The binder in this run, a nanobody, covered a largely helical surface on an antitoxin Xre/MbcA/ParS-like toxin-binding domain-containing protein from Marinobacter. That surface mixes acidic and basic side chains with hydrophobic ones. All structures and changes in binding described here were computed, and none was measured.

Target sequence: MSQAKRWVTGVTDVNEEEVVAELREQVYREVVALWEGDKANADRWLSSPIRALGDRTPISMMETKPELQKIRSLIDKWQRGAVS

Starting nanobody: DVQLQESGGGSVQAGGSLTLSCTASGLVSDFNSIGWYRQAPGKERELIATIFDGGLAIYKDSVQGRFIITRDNTGDNTKSTVTLQMNRLKPEDTAVYYCNTIDEALQRRTWGQGTRVTVSS

The predicted pose of the binder on its target:
């Protein structure tokens, strides 16, 4: 009969949670790349209060899409102008 | 390629503790994460914790300070054991708990079978 609609939607509840998980990995990879593969320094930066983020740690801002995008914007700013 | 198996679920009184484990193999990325999700009866599945291959962890506010996720990798990060220590359990922590990661070959998340946690008041 018409059960195919329910079955086709499967077990995926909220695409937003999977988007957050994806963005967490992308941000992590970008920060590690800033530190040239040095995961210890990347982890330290992620755990440090950052003035540009209102003295919040980046790790405390990795729960929602807007927060994760704010971190990415800061990284982009850094790469474009801070040290060159 | 990626295989995940959860274990350690069970029943406990409120205020108690449980330890969940997730064994992962076939990980192909140098920079991967393993997430813990839970789905309570009648609720949407929620992401409660993420741990990266270097050990840095992120927690949802509802479990921050009560749950501790740790990770032990072997080889070139193709295998991991992830542990979720759950303390000060509350009835609202009752759920089926799943670990997952992205399977790069399939371009989607791979899930374990889940392990049931019941917290009685």

Residues are numbered sequentially along each chain, without an antibody numbering scheme. Each trial altered the working design, meaning the best design up to that point, and was compared with it.

## Trial 1: Position 33

In terms of binding the target, p.Ser33Arg presumably made the binder inferior to the working design. Ser33, in CDR1, had hydrogen-bonded to the target's Glu25 through backbone and side chain. With arginine, no reliable pose emerged. Although its charge complements glutamate, it may have been too long for the site.

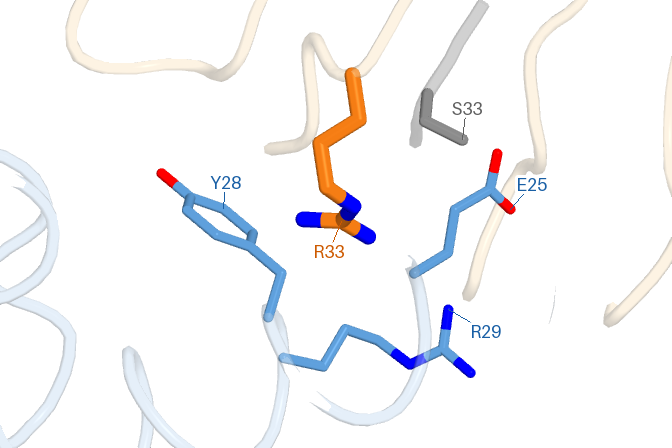
The change p.Ser33Arg near target Glu25, Tyr28 and Arg29, with the old side chain gray, the new one orange and target residues blue. In every panel, a dashed line is a polar contact in that particular model; only those that persist from model to model count as bonds in the text.

## Trial 2: CDR1 and CDR2

Predicted affinity after p.Ser33Val + p.Phe52Ile + p.Leu56Phe + p.Ala57Met stood below that of the working design. In CDR2, Phe52 had rested against target Arg24 and Tyr28, Leu56 against Leu46 and Ile59, and Ala57 had only grazed Ile59. Valine also removed the hydroxyl at position 33. The variant could not be placed with confidence, and no single change could be blamed.

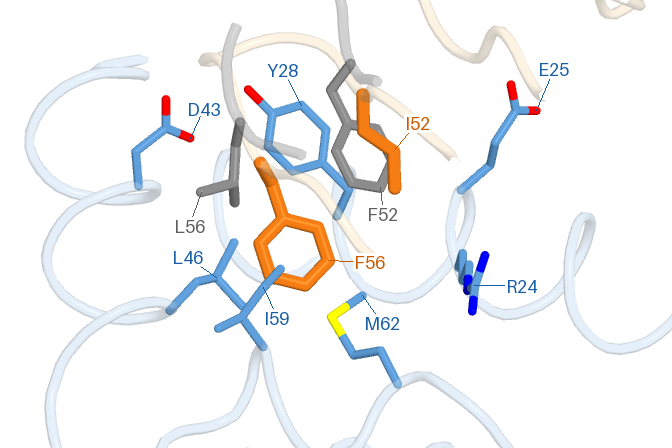
The changes p.Leu56Phe and p.Phe52Ile, laid onto the earlier pose near target Arg24, Tyr28, Leu46 and Ile59.

## Trial 3: Position 104

According to the prediction, p.Glu104Leu made the binder better at holding the target. Glu104, in CDR3, had formed a salt bridge with target Arg29 but sat close to the like-charged Glu25. Leucine packed against Glu25, Gln26 and Arg29, while the binder's Phe31, Leu47 and Ile102 gained packing elsewhere.

Relieving repulsion and covering the carbon portions of these polar side chains apparently outweighed the lost salt bridge. The change was kept.

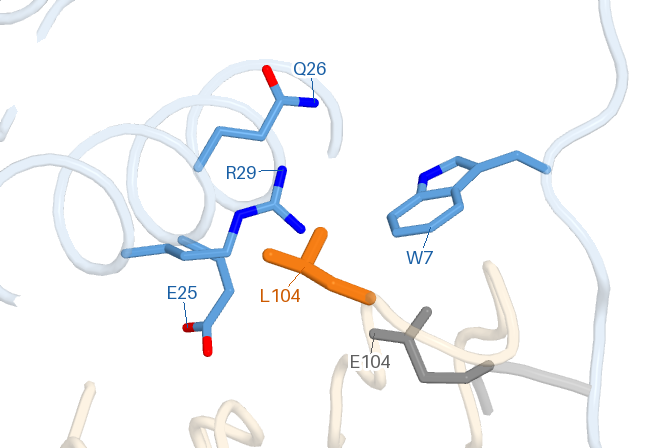
The change p.Glu104Leu near target Glu25, Gln26 and Arg29, with the old binder laid onto the new pose.

## Trial 4: Position 109

With p.Arg109Ser, the binder was predicted to be far superior to the working design. Arg109, in CDR3, had packed against target Glu18, hydrogen-bonded to its backbone and formed a salt bridge with Glu22. Serine merely brushed Ala4 and Trp7, while the binder's Phe52 gained contact with target Met62.

These contacts do not explain so large a gain, though a smaller residue may have let CDR3 settle more comfortably. Ser109 joined Leu104 in the working design.

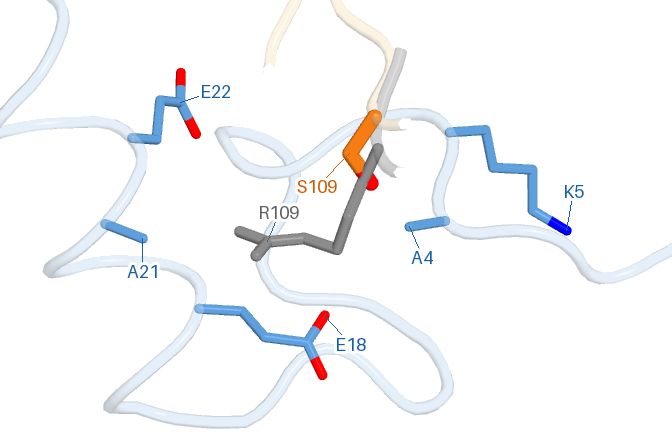
The change p.Arg109Ser near target Ala4, Lys5, Glu18 and Glu22.

## Trial 5: CDR2 and CDR3

Computed affinity after p.Phe52Leu + p.Gly54Trp + p.Ile58Tyr + p.Leu104Ala fell far below that of the working design, and no dependable pose was found. Phe52 and Ile58 had shared target Arg24 and Met62, Gly54 had lain at the edge of Tyr28 and Asp43, and Leu104 had covered Glu25, Gln26 and Arg29. Shrinking some side chains while enlarging others probably spoiled the fit.

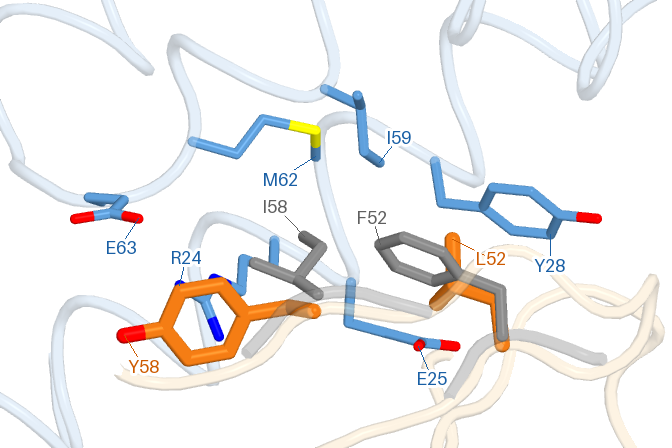
The changes p.Ile58Tyr and p.Phe52Leu, laid onto the earlier pose near target Arg24, Tyr28, Ile59 and Met62.

## Trial 6: Position 32

The prediction for p.Asn32Trp was a binder worse at holding the target. Asn32 had made a backbone hydrogen bond to target Glu25, whereas tryptophan found no stable contact. The binder's Ser33 also lost its backbone bond to Glu25, and Leu47 and Thr50 lost packing, although Phe52 reached target Ile59. The bulky ring may have disturbed CDR1.

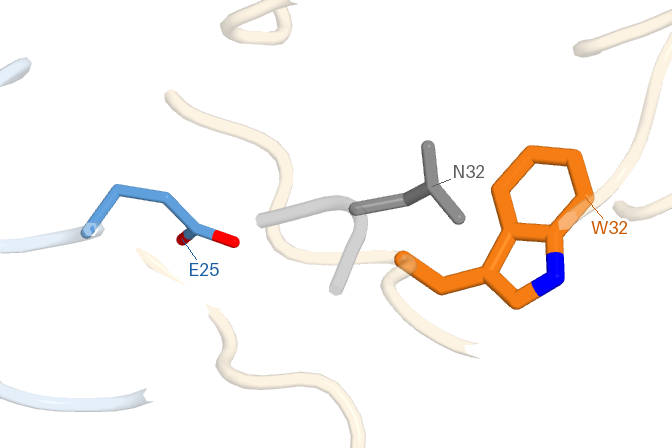
The change p.Asn32Trp beside target Glu25.

## Trial 7: Position 53

The change p.Asp53Val presumably left binding inferior to that of the working design. Asp53, in CDR2, had formed a salt bridge with target Lys39. Valine packed against Lys39 and Tyr28 but offered no charge, and the binder's Asp30 lost its backbone hydrogen bond to Lys39. Framework contacts from Tyr37 and Arg45 also disappeared. The added packing seemingly could not replace the lysine's polar partners.

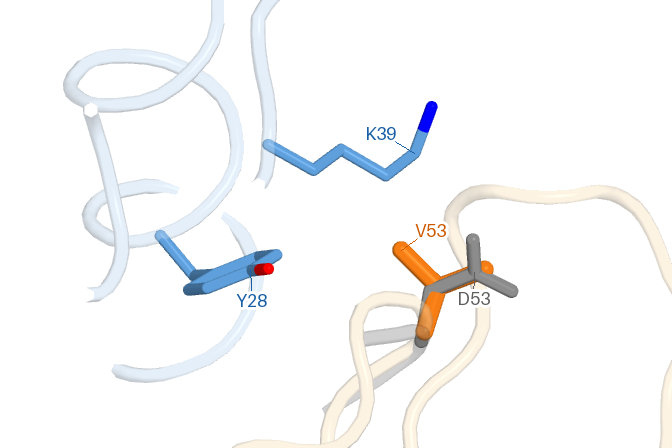
The change p.Asp53Val beside target Tyr28 and Lys39.

## Trial 8: CDR2 and CDR3

Modelled affinity after p.Gly54Phe + p.Ile58Thr + p.Ile102Leu + p.Arg108Tyr stood far below that of the working design. Ile58 had packed against target Arg24, Ile59 and Met62, and Ile102 against Trp7, Ala21 and Glu22, while Gly54 and Arg108 had been peripheral. No trustworthy pose resulted. Polar threonine seems ill suited to that greasy patch, but its effect was not isolated.

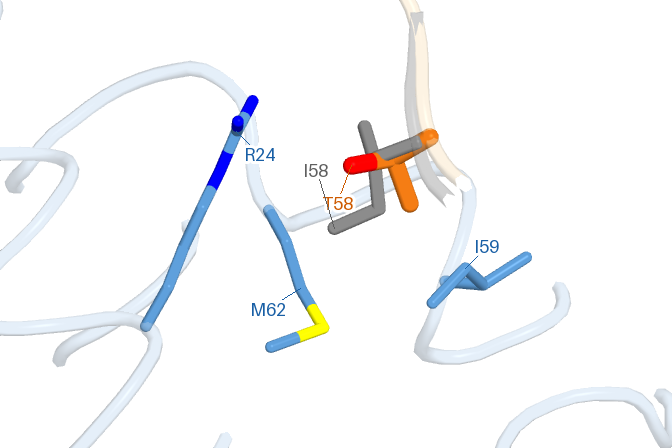
The change p.Ile58Thr, laid onto the earlier pose near target Arg24, Ile59 and Met62.

## Trial 9: CDR2 and CDR3

According to the prediction, p.Gly54Val + p.Leu104Phe + p.Gln107Asp + p.Ser109Glu made the binder far worse at holding the target. Gln107 had rested on target Trp7 and Leu104 on the nearby helix, while Gly54 and Ser109 had made only glancing contact. The pose became uncertain. New negative charges near target Glu18 and Glu22 are one possible cause, and the added bulk is another.

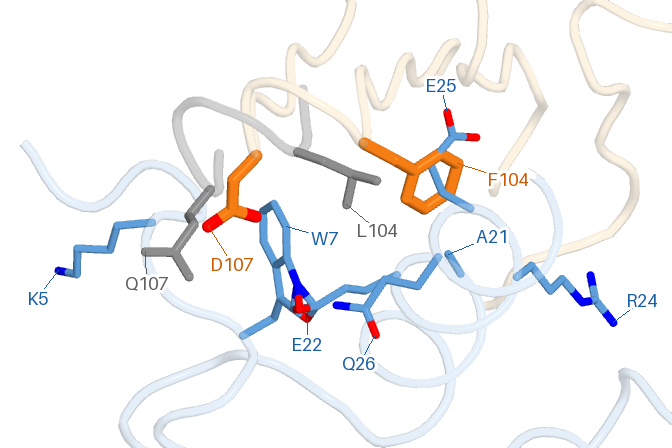
The changes p.Leu104Phe and p.Gln107Asp, laid onto the earlier pose near target Trp7, Glu22, Glu25 and Gln26.

## Trial 10: Position 107

As a binder, the p.Gln107Trp variant was expected to be far inferior to the working design. Glutamine had packed against target Trp7, and its replacement yielded no convincing pose. Aromatic rings can stack, but this site perhaps lacked room for another tryptophan.

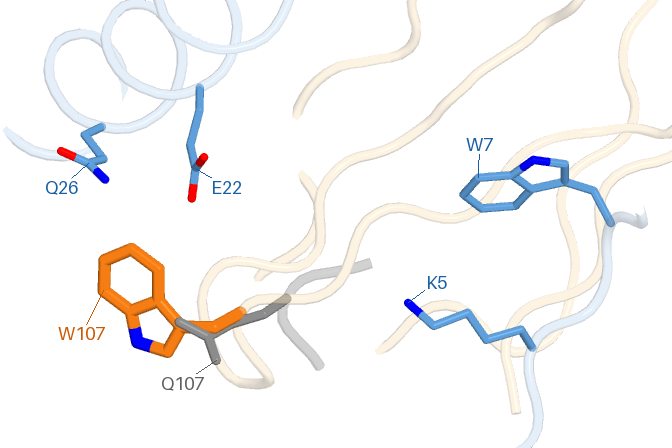
The change p.Gln107Trp near target Lys5, Trp7, Glu22 and Gln26.

## Trial 11: Position 33

Predicted affinity after p.Ser33Asn lay far below that of the working design. Asparagine preserved serine's hydrogen bonding to target Glu25 and even added packing. Elsewhere, however, the binder's Asp30, Tyr37 and Arg45 lost contacts with target Lys39, Glu18 and Asn15, respectively. Even a modestly larger side chain may have nudged the rest of the interface out of place.

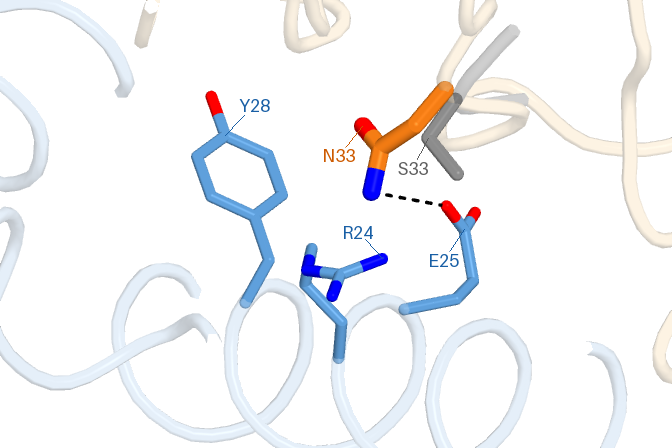
The change p.Ser33Asn near target Arg24, Glu25 and Tyr28.

## Trial 12: Position 33

In the model, p.Ser33Lys made the binder far worse at holding the target. Serine's hydrogen bonds to target Glu25 gave way to an unresolved pose. Together with the arginine and asparagine results, this suggested that small size mattered more here than complementary charge.

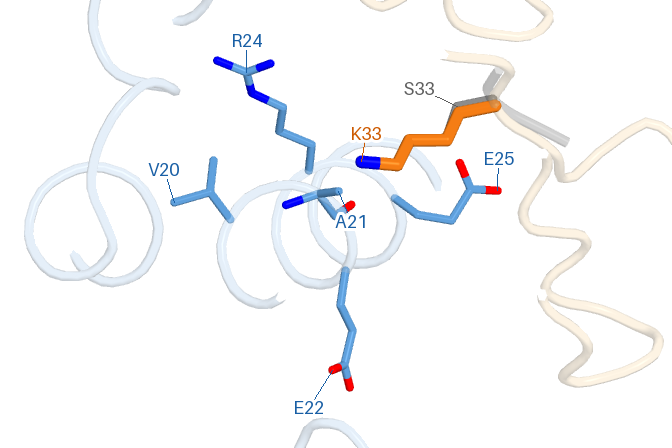
The change p.Ser33Lys, laid onto the earlier pose near target Ala21, Arg24 and Glu25.

## Trial 13: CDR1 and CDR3

In terms of binding, p.Phe31Tyr + p.Asn32His + p.Leu104Ser + p.Ser109Phe presumably made the binder inferior to the working design. Tyr31 kept target Arg29 and Val32 but lost Tyr28, His32 retained the backbone bond to Glu25, and Ser104 only skimmed the helix that leucine had covered.

The pose shifted, with Phe109 packing against target Glu18 and Ala21 and the binder's Lys60 pairing with target Glu63. These gains apparently did not offset the losses, which included contacts from the binder's Asp30, Tyr37 and Arg45.

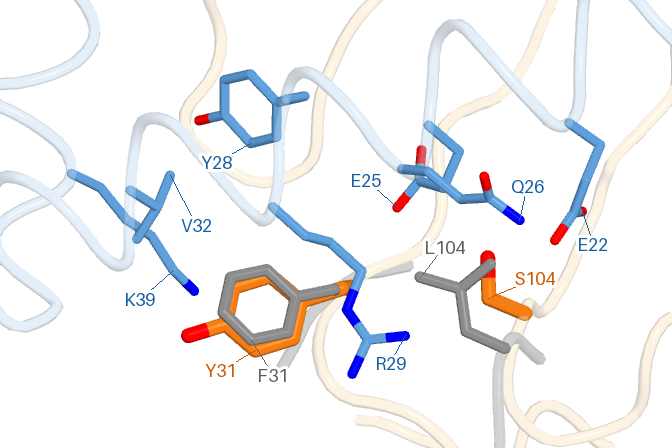
The changes p.Phe31Tyr and p.Leu104Ser near target Glu25, Tyr28, Arg29 and Val32.

## Trial 14: Position 104

Computed affinity after p.Leu104Lys stood far below that of the working design. Leucine's packing was replaced by a positive charge close to target Arg29, and framework residues Tyr37, Arg45 and Leu47 lost contacts. Glutamate here had faced target Glu25, so either charge met a like charge, which probably explains the preference for leucine.

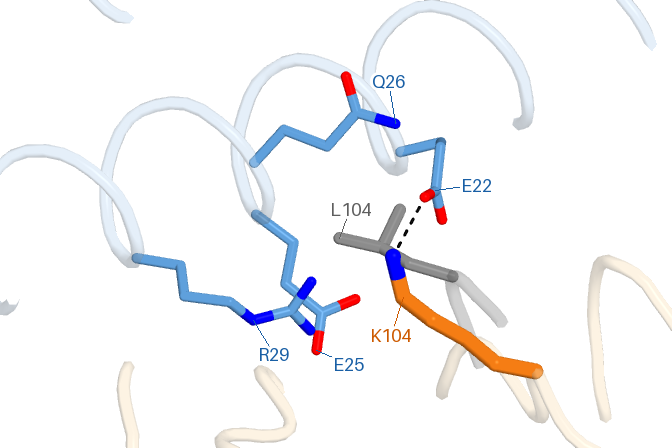
The change p.Leu104Lys near target Glu25, Gln26 and Arg29, with the old binder laid onto the new pose.

## Trial 15: CDR1, CDR2 and CDR3

According to the prediction, p.Asp30Glu + p.Asp53Val + p.Tyr59Phe + p.Arg108Asn made the binder better at holding the target. Glu30 formed a salt bridge with target Lys39 in place of aspartate's backbone bond, while Val53 gave up its predecessor's salt bridge and packed against Tyr28 and Lys39. Phe59, like tyrosine, hardly reached target Glu63. Asn108 packed against Arg6, where arginine had only grazed neighboring residues.

Val53 alone had been unfavorable in trial 7, so Glu30 may have compensated by taking over the charge pairing, although no variant tested that pair separately. All four changes were carried forward.

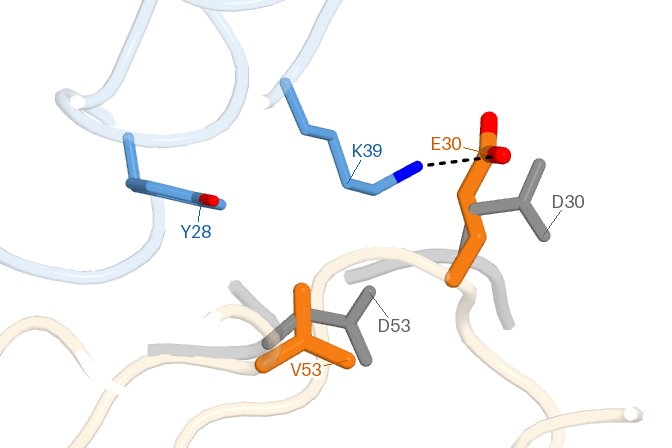
The changes p.Asp53Val and p.Asp30Glu beside target Tyr28 and Lys39.

## Trial 16: CDR1 and CDR3

With p.Glu30Tyr + p.Phe31Arg + p.Asp103Tyr + p.Leu104Ile, predicted binding was far inferior to that of the working design, and the pose was unreliable. Asp103 had scarcely met target Trp7, and Leu104 had packed against Glu22, Glu25 and Gln26. Tyr30 removed the charge partner of target Lys39, while Arg31 put a positive charge where phenylalanine had touched Arg29 and Lys39. Either could plausibly have contributed.

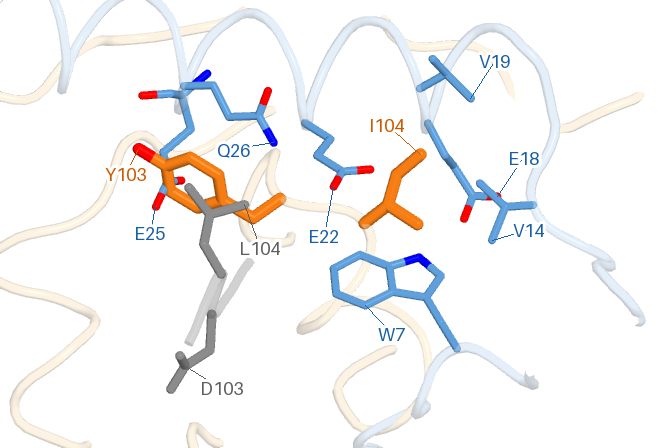
The changes p.Leu104Ile and p.Asp103Tyr, laid onto the earlier pose near target Trp7, Glu22, Glu25 and Gln26.

## Trial 17: CDR1, CDR2 and CDR3

Modelled affinity after p.Asn32Asp + p.Phe52Tyr + p.Ile58Leu + p.Leu104Ile stood far below that of the working design. Asp32 brought a like charge near target Glu25, which asparagine had only brushed. Tyr52 lost target Arg24 and Met62, Leu58 lost Met62, and Ile104 traded Glu22 for Arg29. The binder's Phe31 and Leu47 also lost packing. These changes looked conservative, yet together they seem to have added repulsion and loosened the fit.

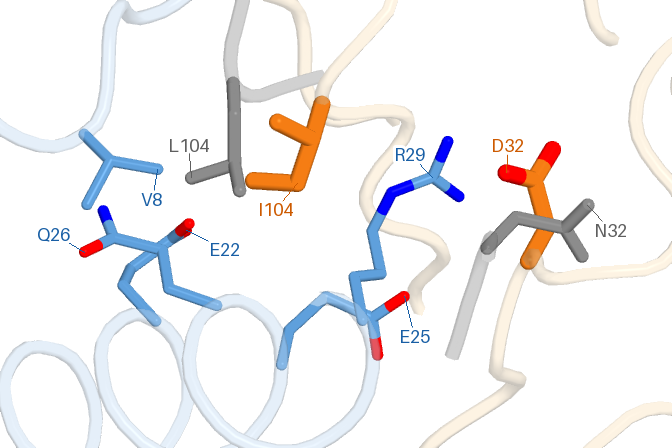
The changes p.Leu104Ile and p.Asn32Asp near target Glu22, Glu25, Gln26 and Arg29.

## The final design

The best design came from trial 15 and carried p.Asp30Glu + p.Asp53Val + p.Tyr59Phe + p.Glu104Leu + p.Arg108Asn + p.Arg109Ser. It was predicted to bind far better than the starting nanobody, with a confidently modelled interface.

Final sequence: DVQLQESGGGSVQAGGSLTLSCTASGLVSEFNSIGWYRQAPGKERELIATIFVGGLAIFKDSVQGRFIITRDNTGDNTKSTVTLQMNRLKPEDTAVYYCNTIDLALQNSTWGQGTRVTVSS

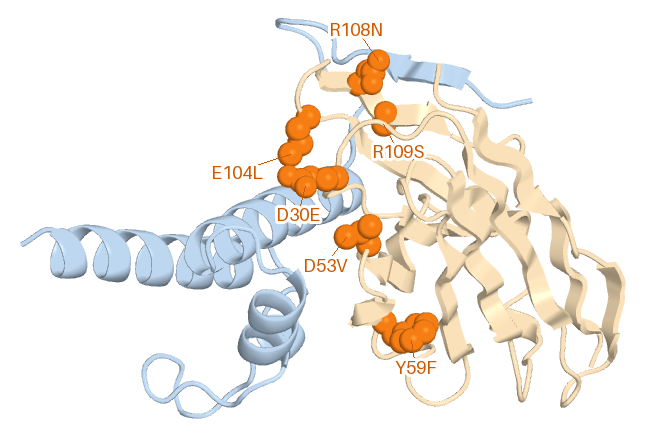
The whole final complex, with the target pale blue, the binder pale orange and side chains that differ from the start as orange spheres.

## What this target wants

The predictions favored a small hydrogen-bonding serine at binder position 33, facing target Glu25, and uncharged leucine at 104, between target acids and Arg29. Target Lys39 appeared to need an acidic partner, supplied by either Asp53 or Glu30. The binder's Phe31, Phe52, Leu56, Ile58 and Ile102 provided hydrophobic packing, though they were varied only in combinations.

Serine was favored over arginine at 109. In the final model, the binder's Gln107, Ser109 and Trp111 paired backbone to backbone with target Trp7, Lys5 and Gln3. Framework residues Tyr37, Arg45, Leu47 and Lys60, never themselves changed, held the region around target Glu17 and Glu18.

The predictions disfavored larger residues at binder position 33, tryptophan at 32 or 107, either charge at 104, and leaving target Lys39 without a salt bridge.